Mutational analysis of a nanobody designed against SicP

The target was the chaperone protein SicP from Enterobacterales.

Target sequence: MSQYIKQQILFLSKQLGIDVFLDDKQQAILLIDGVHPISIRLVDGVWQFHAMICYASDVMDSNGIYKKILSVNISEQEYGGGGLCLDESANAILYILNPTCNDHAEDLYNKLNGFVNRVDAIREMVL

Starting nanobody sequence, numbered sequentially rather than by an antibody scheme: EVQLLESGGGEVQPGGSLRLSCAASGFSNISLKMHWYRQAPGKQREWVSTIRWSGRAYYASSVKGRFTISRDNAKNTLYLQMSSLRAEDTAVYYCAKSAVTNPGEPPITYWGQGTLVTVKP

Co-folded model of the target and the binder:
Amino acid sequence: MSQYIKQQILFLSKQLGIDVFLDDKQQAILLIDGVHPISIRLVDGVWQFHAMICYASDVMDSNGIYKKILSVNISEQEYGGGGLCLDESANAILYILNPTCNDHAEDLYNKLNGFVNRVDAIREMVL
Amino acid sequence: EVQLLESGGGEVQPGGSLRLSCAASGFSNISLKMHWYRQAPGKQREWVSTIRWSGRAYYASSVKGRFTISRDNAKNTLYLQMSSLRAEDTAVYYCAKSAVTNPGEPPITYWGQGTLVTVKP
Repeated sequence: MSQYIKQQILFLSKQLGIDVFLDDKQQAILLIDGVHPISIRLVDGVWQFHAMICYASDVMDSNGIYKKILSVNISEQEYGGGGLCLDESANAILYILNPTCNDHAEDLYNKLNGFVNRVDAIREMVL
Repeated sequence: EVQLLESGGGEVQPGGSLRLSCAASGFSNISLKMHWYRQAPGKQREWVSTIRWSGRAYYASSVKGRFTISRDNAKNTLYLQMSSLRAEDTAVYYCAKSAVTNPGEPPITYWGQGTLVTVKP
């Protein structure tokens, strides 16, 4: 793990007031507001963020929500570069982002802050 | 270190207005809900209002239409604009914020010290 990645995790931990550790799968899971899990991962040395939007089984109008997802994904190309996805193995709709992080210590925190804000907005648009 | 500092409390006549502020410092700007609670003498602390980072706001039925919650992200400050104040609004008002936590740890809520609002009869 590179030195700048270690500094980014350290900066994030200090900003959040918790100890953030990557597990043996290069992943950390965080609870936003105590209830909303998000994941940060290193995939081949590059950050990737995941958030669960909802379980697919909880959707009363699946055609309606899938149309909303496709529509949101068009505008998402313009703003965040992430995407809404169906994970069939978890039966869940996820928002996944590969942030373009620089090597500054604060950048992981800054990108994660933007991601969490975007997840909150997406939940309002889709649900 | 996370700190929430309320201000703007005081004495006001019925029907008057007051604006509370909560300065947040020493913690992440990762977008979390912020809240106002209040506690009248001899009563349990009650929820007043919540605002999401998106700006969407929620209110207890007792204050809806009279109170407006807002936030200024550049100043990291939460506000409560109170109008048409009544005697039953007399309470200590608390700013609160939920934390980011690791899974399996208890949820953490940060509380301010409170600011007293007195609506004179």

Every structure and outcome below reflects a computed prediction of the interface, not a laboratory measurement.

When the binder took on V100Y+P103S, its engagement with the target was predicted to be impaired. In the starting design, CDR3 residue V100 lay against target L16, L30 and I32, and binder P103 rested on target I29. The variant could not be placed reliably, so its contacts were unknown. Tyrosine may have been too large for the hydrophobic site, or serine too polar to replace proline, but the two effects were not separated. The starting design remained the incumbent.

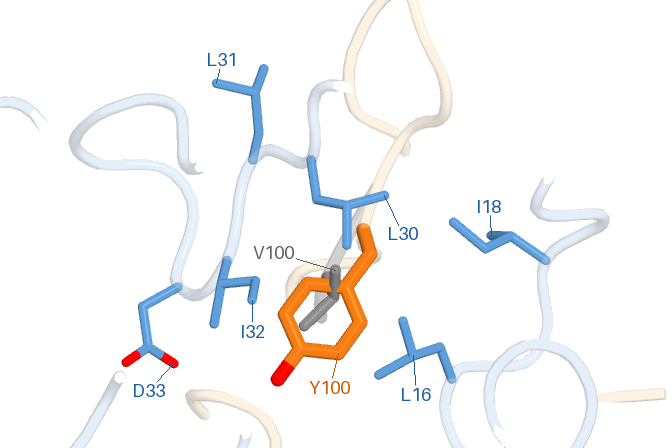
Binder mutation V100Y, with the old side chain in gray, the new one in orange, and target residues including L16, L30 and I32 in blue. The close-ups each come from a single predicted structure, whose polar contacts are dashed; the text follows the consensus of the predictions, so the two can differ.

Variant W53Q+S98V gave a gain in predicted affinity and became the incumbent. In CDR2, W53 had leaned on target N117, which the glutamine only grazed. In CDR3, valine kept the contact that serine had made with target D33. Removing a bulky ring or stiffening the loop with a branched residue might have helped, but the contacts did not explain the gain.

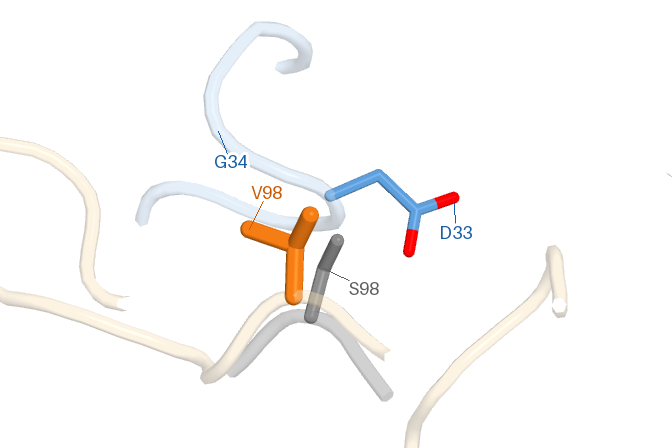
Binder mutation S98V beside target D33 and G34.

Q53R was a predicted improvement on the incumbent and was carried forward. Where glutamine had made little contact, arginine lay along target N117 and hydrogen-bonded to target N113. Elsewhere, binder L32 reached target H36, and binder S54 gained a backbone hydrogen bond to target D120. A long hydrogen-bond donor appeared to suit this polar helix face, where the nearby acidic residues may also have favored a positive charge.

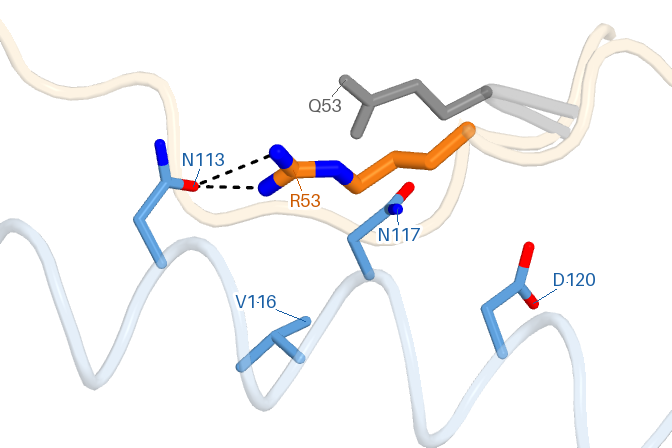
Binder mutation Q53R with target N113, V116, N117 and D120.

Per the model, S54N probably left recognition of the target intact. The CDR2 serine had formed hydrogen bonds with target D120 and E124, whereas asparagine only brushed them, and binder L32 lost its contact with target H36. These bonds apparently contributed little, as is common for polar groups that can bond to water instead. The incumbent kept S54.

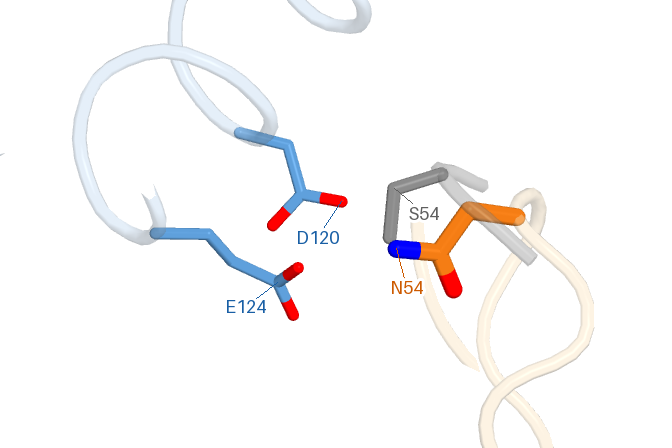
Binder mutation S54N near target D120 and E124.

L32E+V100T appeared to leave predicted affinity far lower and was not kept. In CDR1, L32 had nestled among target I32, D33, H36, V116 and D120. Glutamate formed a salt bridge with target R123, but lost contact with target I32 and H36 and brought its negative charge close to target D33 and D120. Binder T100 still touched target L16 and I32, though with a more polar side chain. Charge repulsion and a hydroxyl in a hydrophobic site were both plausible costs.

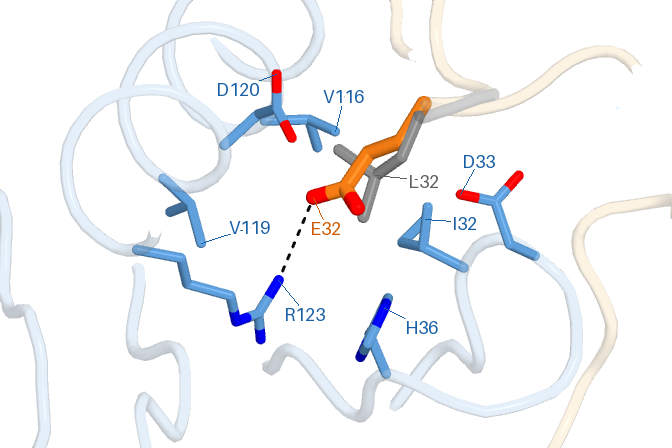
Binder mutation L32E among target I32, D33, H36, V116, D120 and R123.

With I30P in the binder, engagement was predicted to be severely impaired, and the incumbent stood. CDR1 residue I30 had filled a largely hydrophobic site formed by target L16, Y109, L112, N113 and V116. No dependable binding arrangement emerged for the variant. Proline is shorter than isoleucine, lacks a backbone amide hydrogen and restricts the chain, so it may have both underfilled the site and distorted the loop.

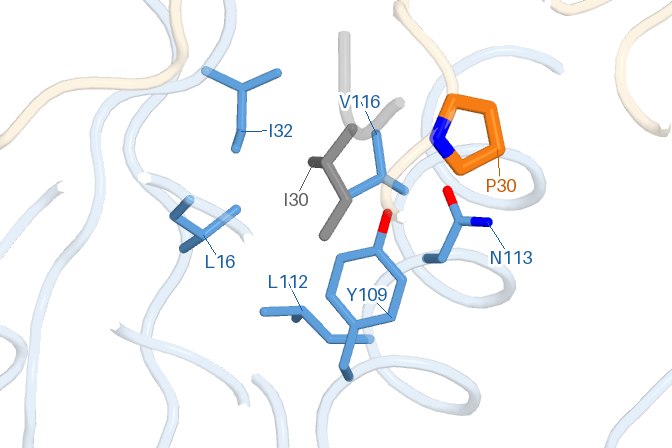
Binder mutation I30P, laid onto the earlier design's pose, with target L16, Y109, L112, N113 and V116.

Variant N29L showed a loss of predicted affinity and was set aside. The CDR1 asparagine had made a backbone hydrogen bond to target Y109, while leucine only skimmed target Y109 and N113 in this model. Binder K33 gained contact with target D33. The leucine seemed to find little surface to bury itself against, which would favor a polar residue here.

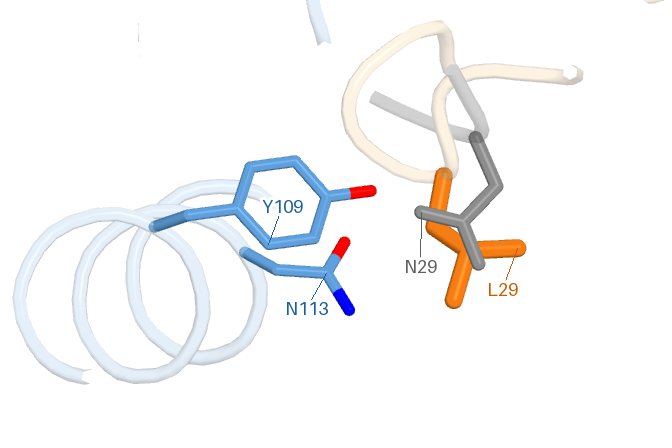
Binder mutation N29L beside target Y109 and N113.

S28H registered no predicted change from the incumbent, which was retained. The CDR1 serine had been in only marginal contact with target Q15, L16 and Y109. Histidine sat more closely against target Q15 and Y109 and added a backbone hydrogen bond to the latter. The closer fit brought no evident benefit, suggesting that this position was peripheral.

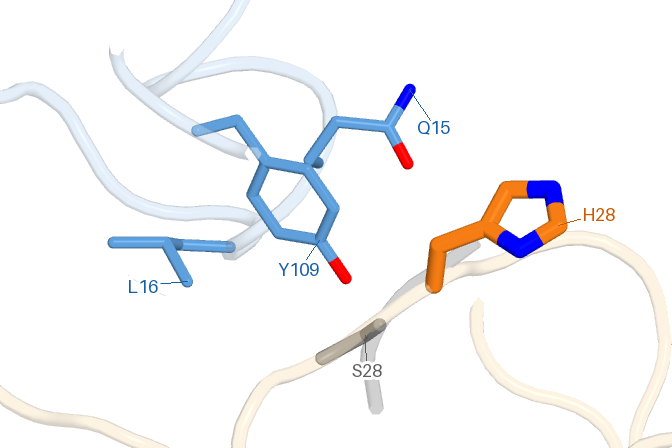
Binder mutation S28H with target Q15, L16 and Y109.

According to the model, K33Y+A99K probably enhanced recognition, and the pair was carried forward. In CDR1, tyrosine preserved the backbone hydrogen bond to target D33, settled against that residue and hydrogen-bonded to target H36. In CDR3, alanine had scarcely reached target L31, D33 and G34, whereas the longer lysine donated a hydrogen bond to the backbone of target G17. Binder L32 lost contact with target I32. Both mutations added polar interactions, and this variant alone could not apportion the gain.

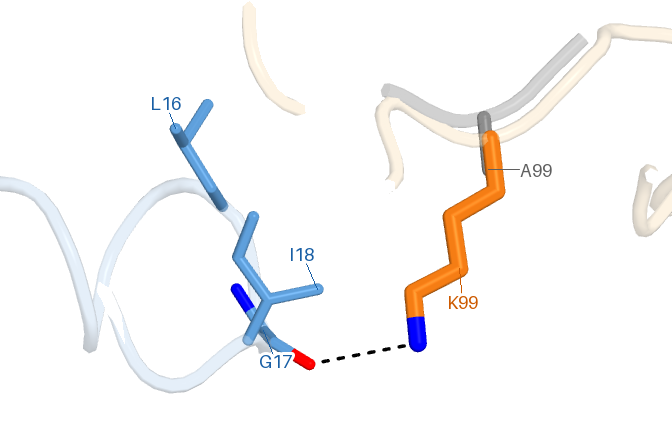
Binder mutation A99K near target L16, G17 and I18.

I30L+Y33K seemed to leave predicted affinity where it was, so the incumbent was unchanged. Leucine occupied much the same site as binder I30, although it no longer reached target V116. Restoring lysine at binder position 33 removed the hydrogen bond to target H36. Binder L32 regained target I32, while binder R52 lost its packing against target E124. Either both mutations were close to neutral or their effects offset each other.

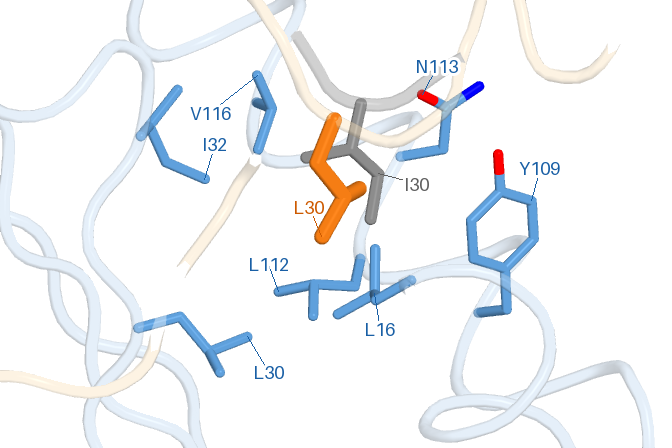
Binder mutation I30L among target L16, I32, Y109, L112, N113 and V116.

Once the binder carried I30Y+V98D, its modelled engagement was greatly impaired, and the variant was dropped. Tyrosine retained the neighbors of binder I30 and added a hydrogen bond to the backbone of target Y109. Aspartate, like binder V98 before it, lay against target D33. However, binder Y33 lost its packing against target D33 and its bond to target H36, and binder R53 lost its bond to target N113. The large ring may have displaced the loops, or the adjacent acids may have repelled each other.

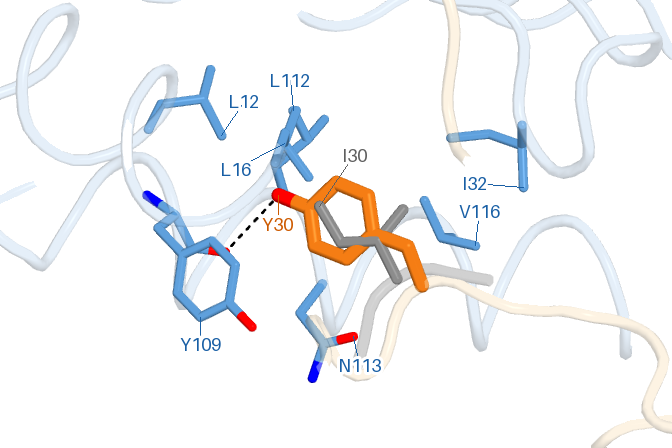
Binder mutation I30Y among target L12, L16, I32, Y109, L112 and V116.

Variant Y33K produced a loss of predicted affinity, and tyrosine was kept. Lysine maintained the backbone hydrogen bond to target D33 but gave up the packing against it and the bond to target H36. This single reversion showed that the tyrosine contributed, probably through both its ring and its hydroxyl. It also suggested that I30L had compensated for the same reversion earlier, although I30L was not examined alone.

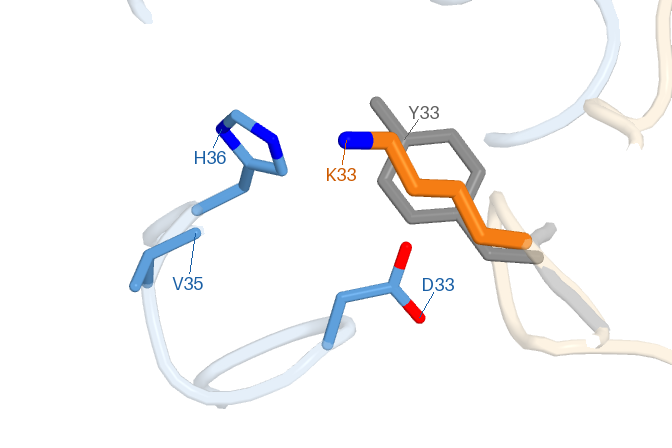
Binder mutation Y33K with target D33, V35 and H36.

P103I was computed to be an improvement on the incumbent and replaced it. Proline in CDR3 had simply rested on target I29. Isoleucine kept that contact, extended to target P37 and formed a backbone-to-backbone hydrogen bond with target I29. Unlike proline, isoleucine has an amide hydrogen to donate, which probably let the loop lengthen its pairing with the target strand, where binder T101 already bonded to target L31.

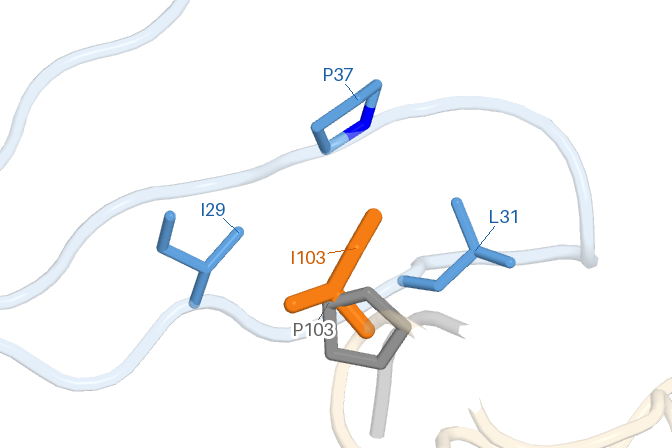
Binder mutation P103I beside target I29, L31 and P37.

The model indicated that S31R probably impaired recognition, and it was not adopted. The CDR1 serine had lightly touched target I32 and D33, and arginine made only glancing contact with the latter, forming no salt bridge. The contacts did not account for the loss, but a positive charge near an acidic residue was evidently not sufficient for a gain.

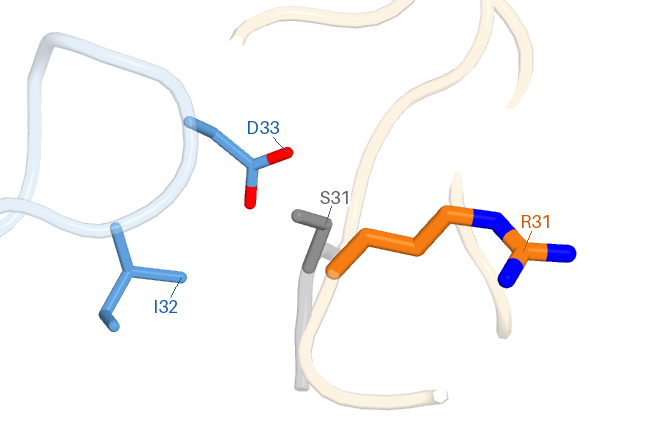
Binder mutation S31R near target I32 and D33.

R52Y appeared to leave predicted affinity lower, so arginine stayed. This CDR2 residue had formed a salt bridge with target D120 and lain against target E124. Tyrosine touched target D120 but could not pair with its charge. Binder R53 also lost contact with target N117, as did binder I103 with target P37. The missing salt bridge on the acidic stretch of the helix was the likeliest cause.

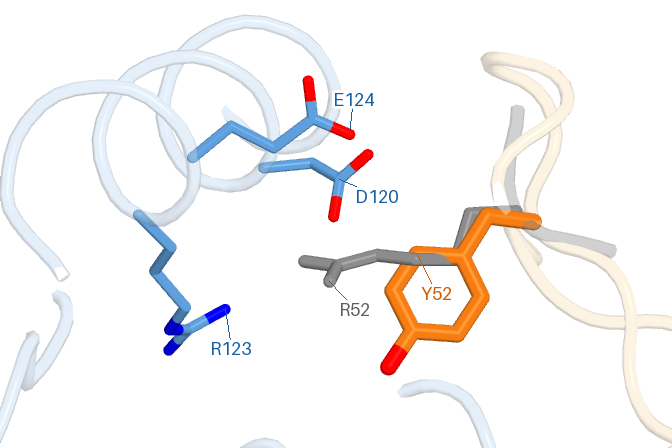
Binder mutation R52Y with target D120, R123 and E124.

When the binder acquired V100F, engagement was predicted to be sharply impaired, and valine was retained. Phenylalanine kept the contacts of valine with target L16, L30 and I32 and added target L31 and I38, while binder S28 gained a backbone bond with target Q15. Yet binder I30 lost target I32, binder Y33 lost its bond to target H36, and binder I103 lost target P37. The ring probably overfilled the site and shifted its neighbors, consistent with the earlier variant containing V100Y.

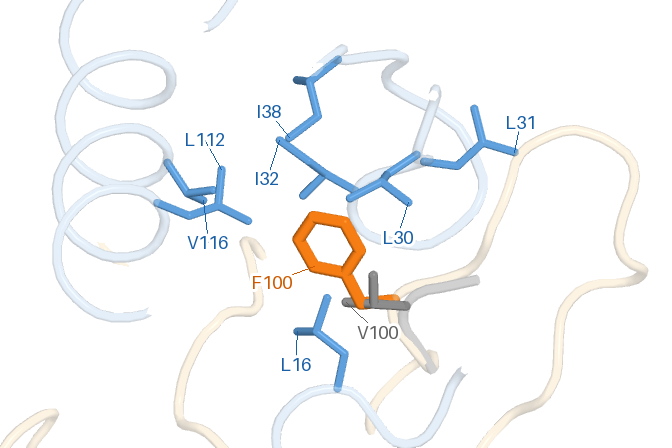
Binder mutation V100F among target L16, L30, L31, I32 and I38.

Variant V98Y led to a loss of predicted affinity and was discarded. Valine had contacted target D33, and tyrosine spread onto target G34 as well. Further along CDR3, I103 exchanged its contact with target P37 for one with target L31. The larger side chain may have nudged the loop out of its preferred alignment.

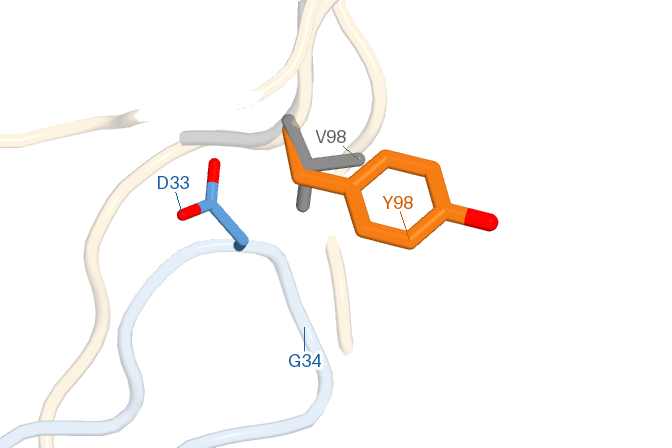
Binder mutation V98Y beside target D33 and G34.

N29L+R52Y was a predicted regression from the incumbent, as each mutation had been separately. Binder L29 kept the backbone hydrogen bond to target Y109 this time, so leucine did not necessarily break it. Binder Y52 again replaced the salt bridge to target D120 with simple packing and lost target E124, and binder I103 lost target P37. The missing charge pair probably contributed again, and neither mutation was kept.

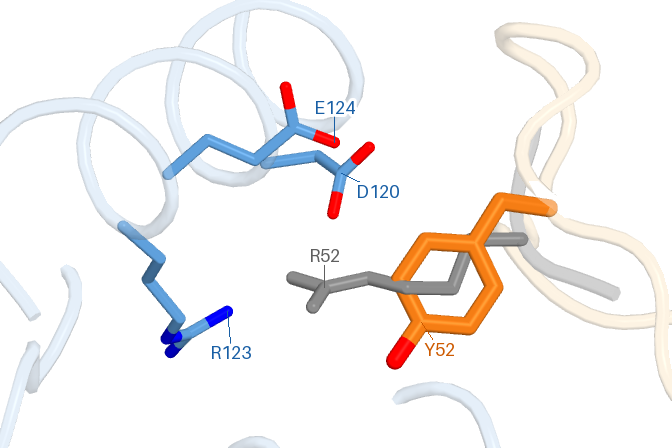
Binder mutation R52Y, from N29L+R52Y, with target D120, R123 and E124.

The best design overall was the incumbent established by P103I, which differed from the start by K33Y+W53R+S98V+A99K+P103I. Its predicted binding was far better than that of the starting design, and its interface was modelled with confidence.

Final sequence: EVQLLESGGGEVQPGGSLRLSCAASGFSNISLYMHWYRQAPGKQREWVSTIRRSGRAYYASSVKGRFTISRDNAKNTLYLQMSSLRAEDTAVYYCAKVKVTNIGEPPITYWGQGTLVTVKP

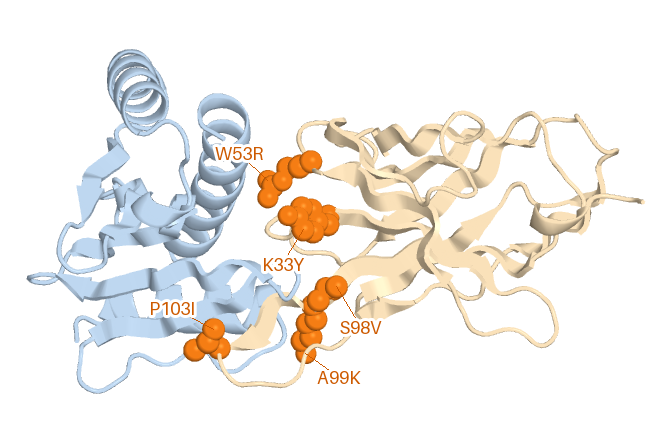
The final complex, with the target in pale blue, the binder in pale orange and the side chains that differ from the start as orange spheres.

Taken together, the predictions favored a binder that met the hydrophobic surface of SicP with aliphatic side chains of modest size. Binder position 30 suited isoleucine, or possibly leucine, against target L16, Y109 and L112, and position 100 suited valine against target L16, L30 and I32. Leucine at binder position 32 and valine at 98 were retained, while isoleucine at 103 combined nonpolar contact with backbone pairing along the target strand. Around this core, the predictions favored polar groups that reached specific partners: binder Y33 for target H36, binder R52 for target D120 and binder R53 for target N113. Asparagine was preferred to leucine at binder position 29, and binder K99 reached the backbone of target G17, although its contribution was not isolated.

The predictions disfavored aromatic replacements at binder positions 52, 98 and 100, proline at 30 and arginine at 31. Tyrosine at binder position 30 and acidic residues at 32 or 98, near target D33, also appeared best avoided, though that evidence came only from paired mutations. Extra contacts from a larger side chain tended to bring no predicted benefit when several neighboring interactions were lost in exchange.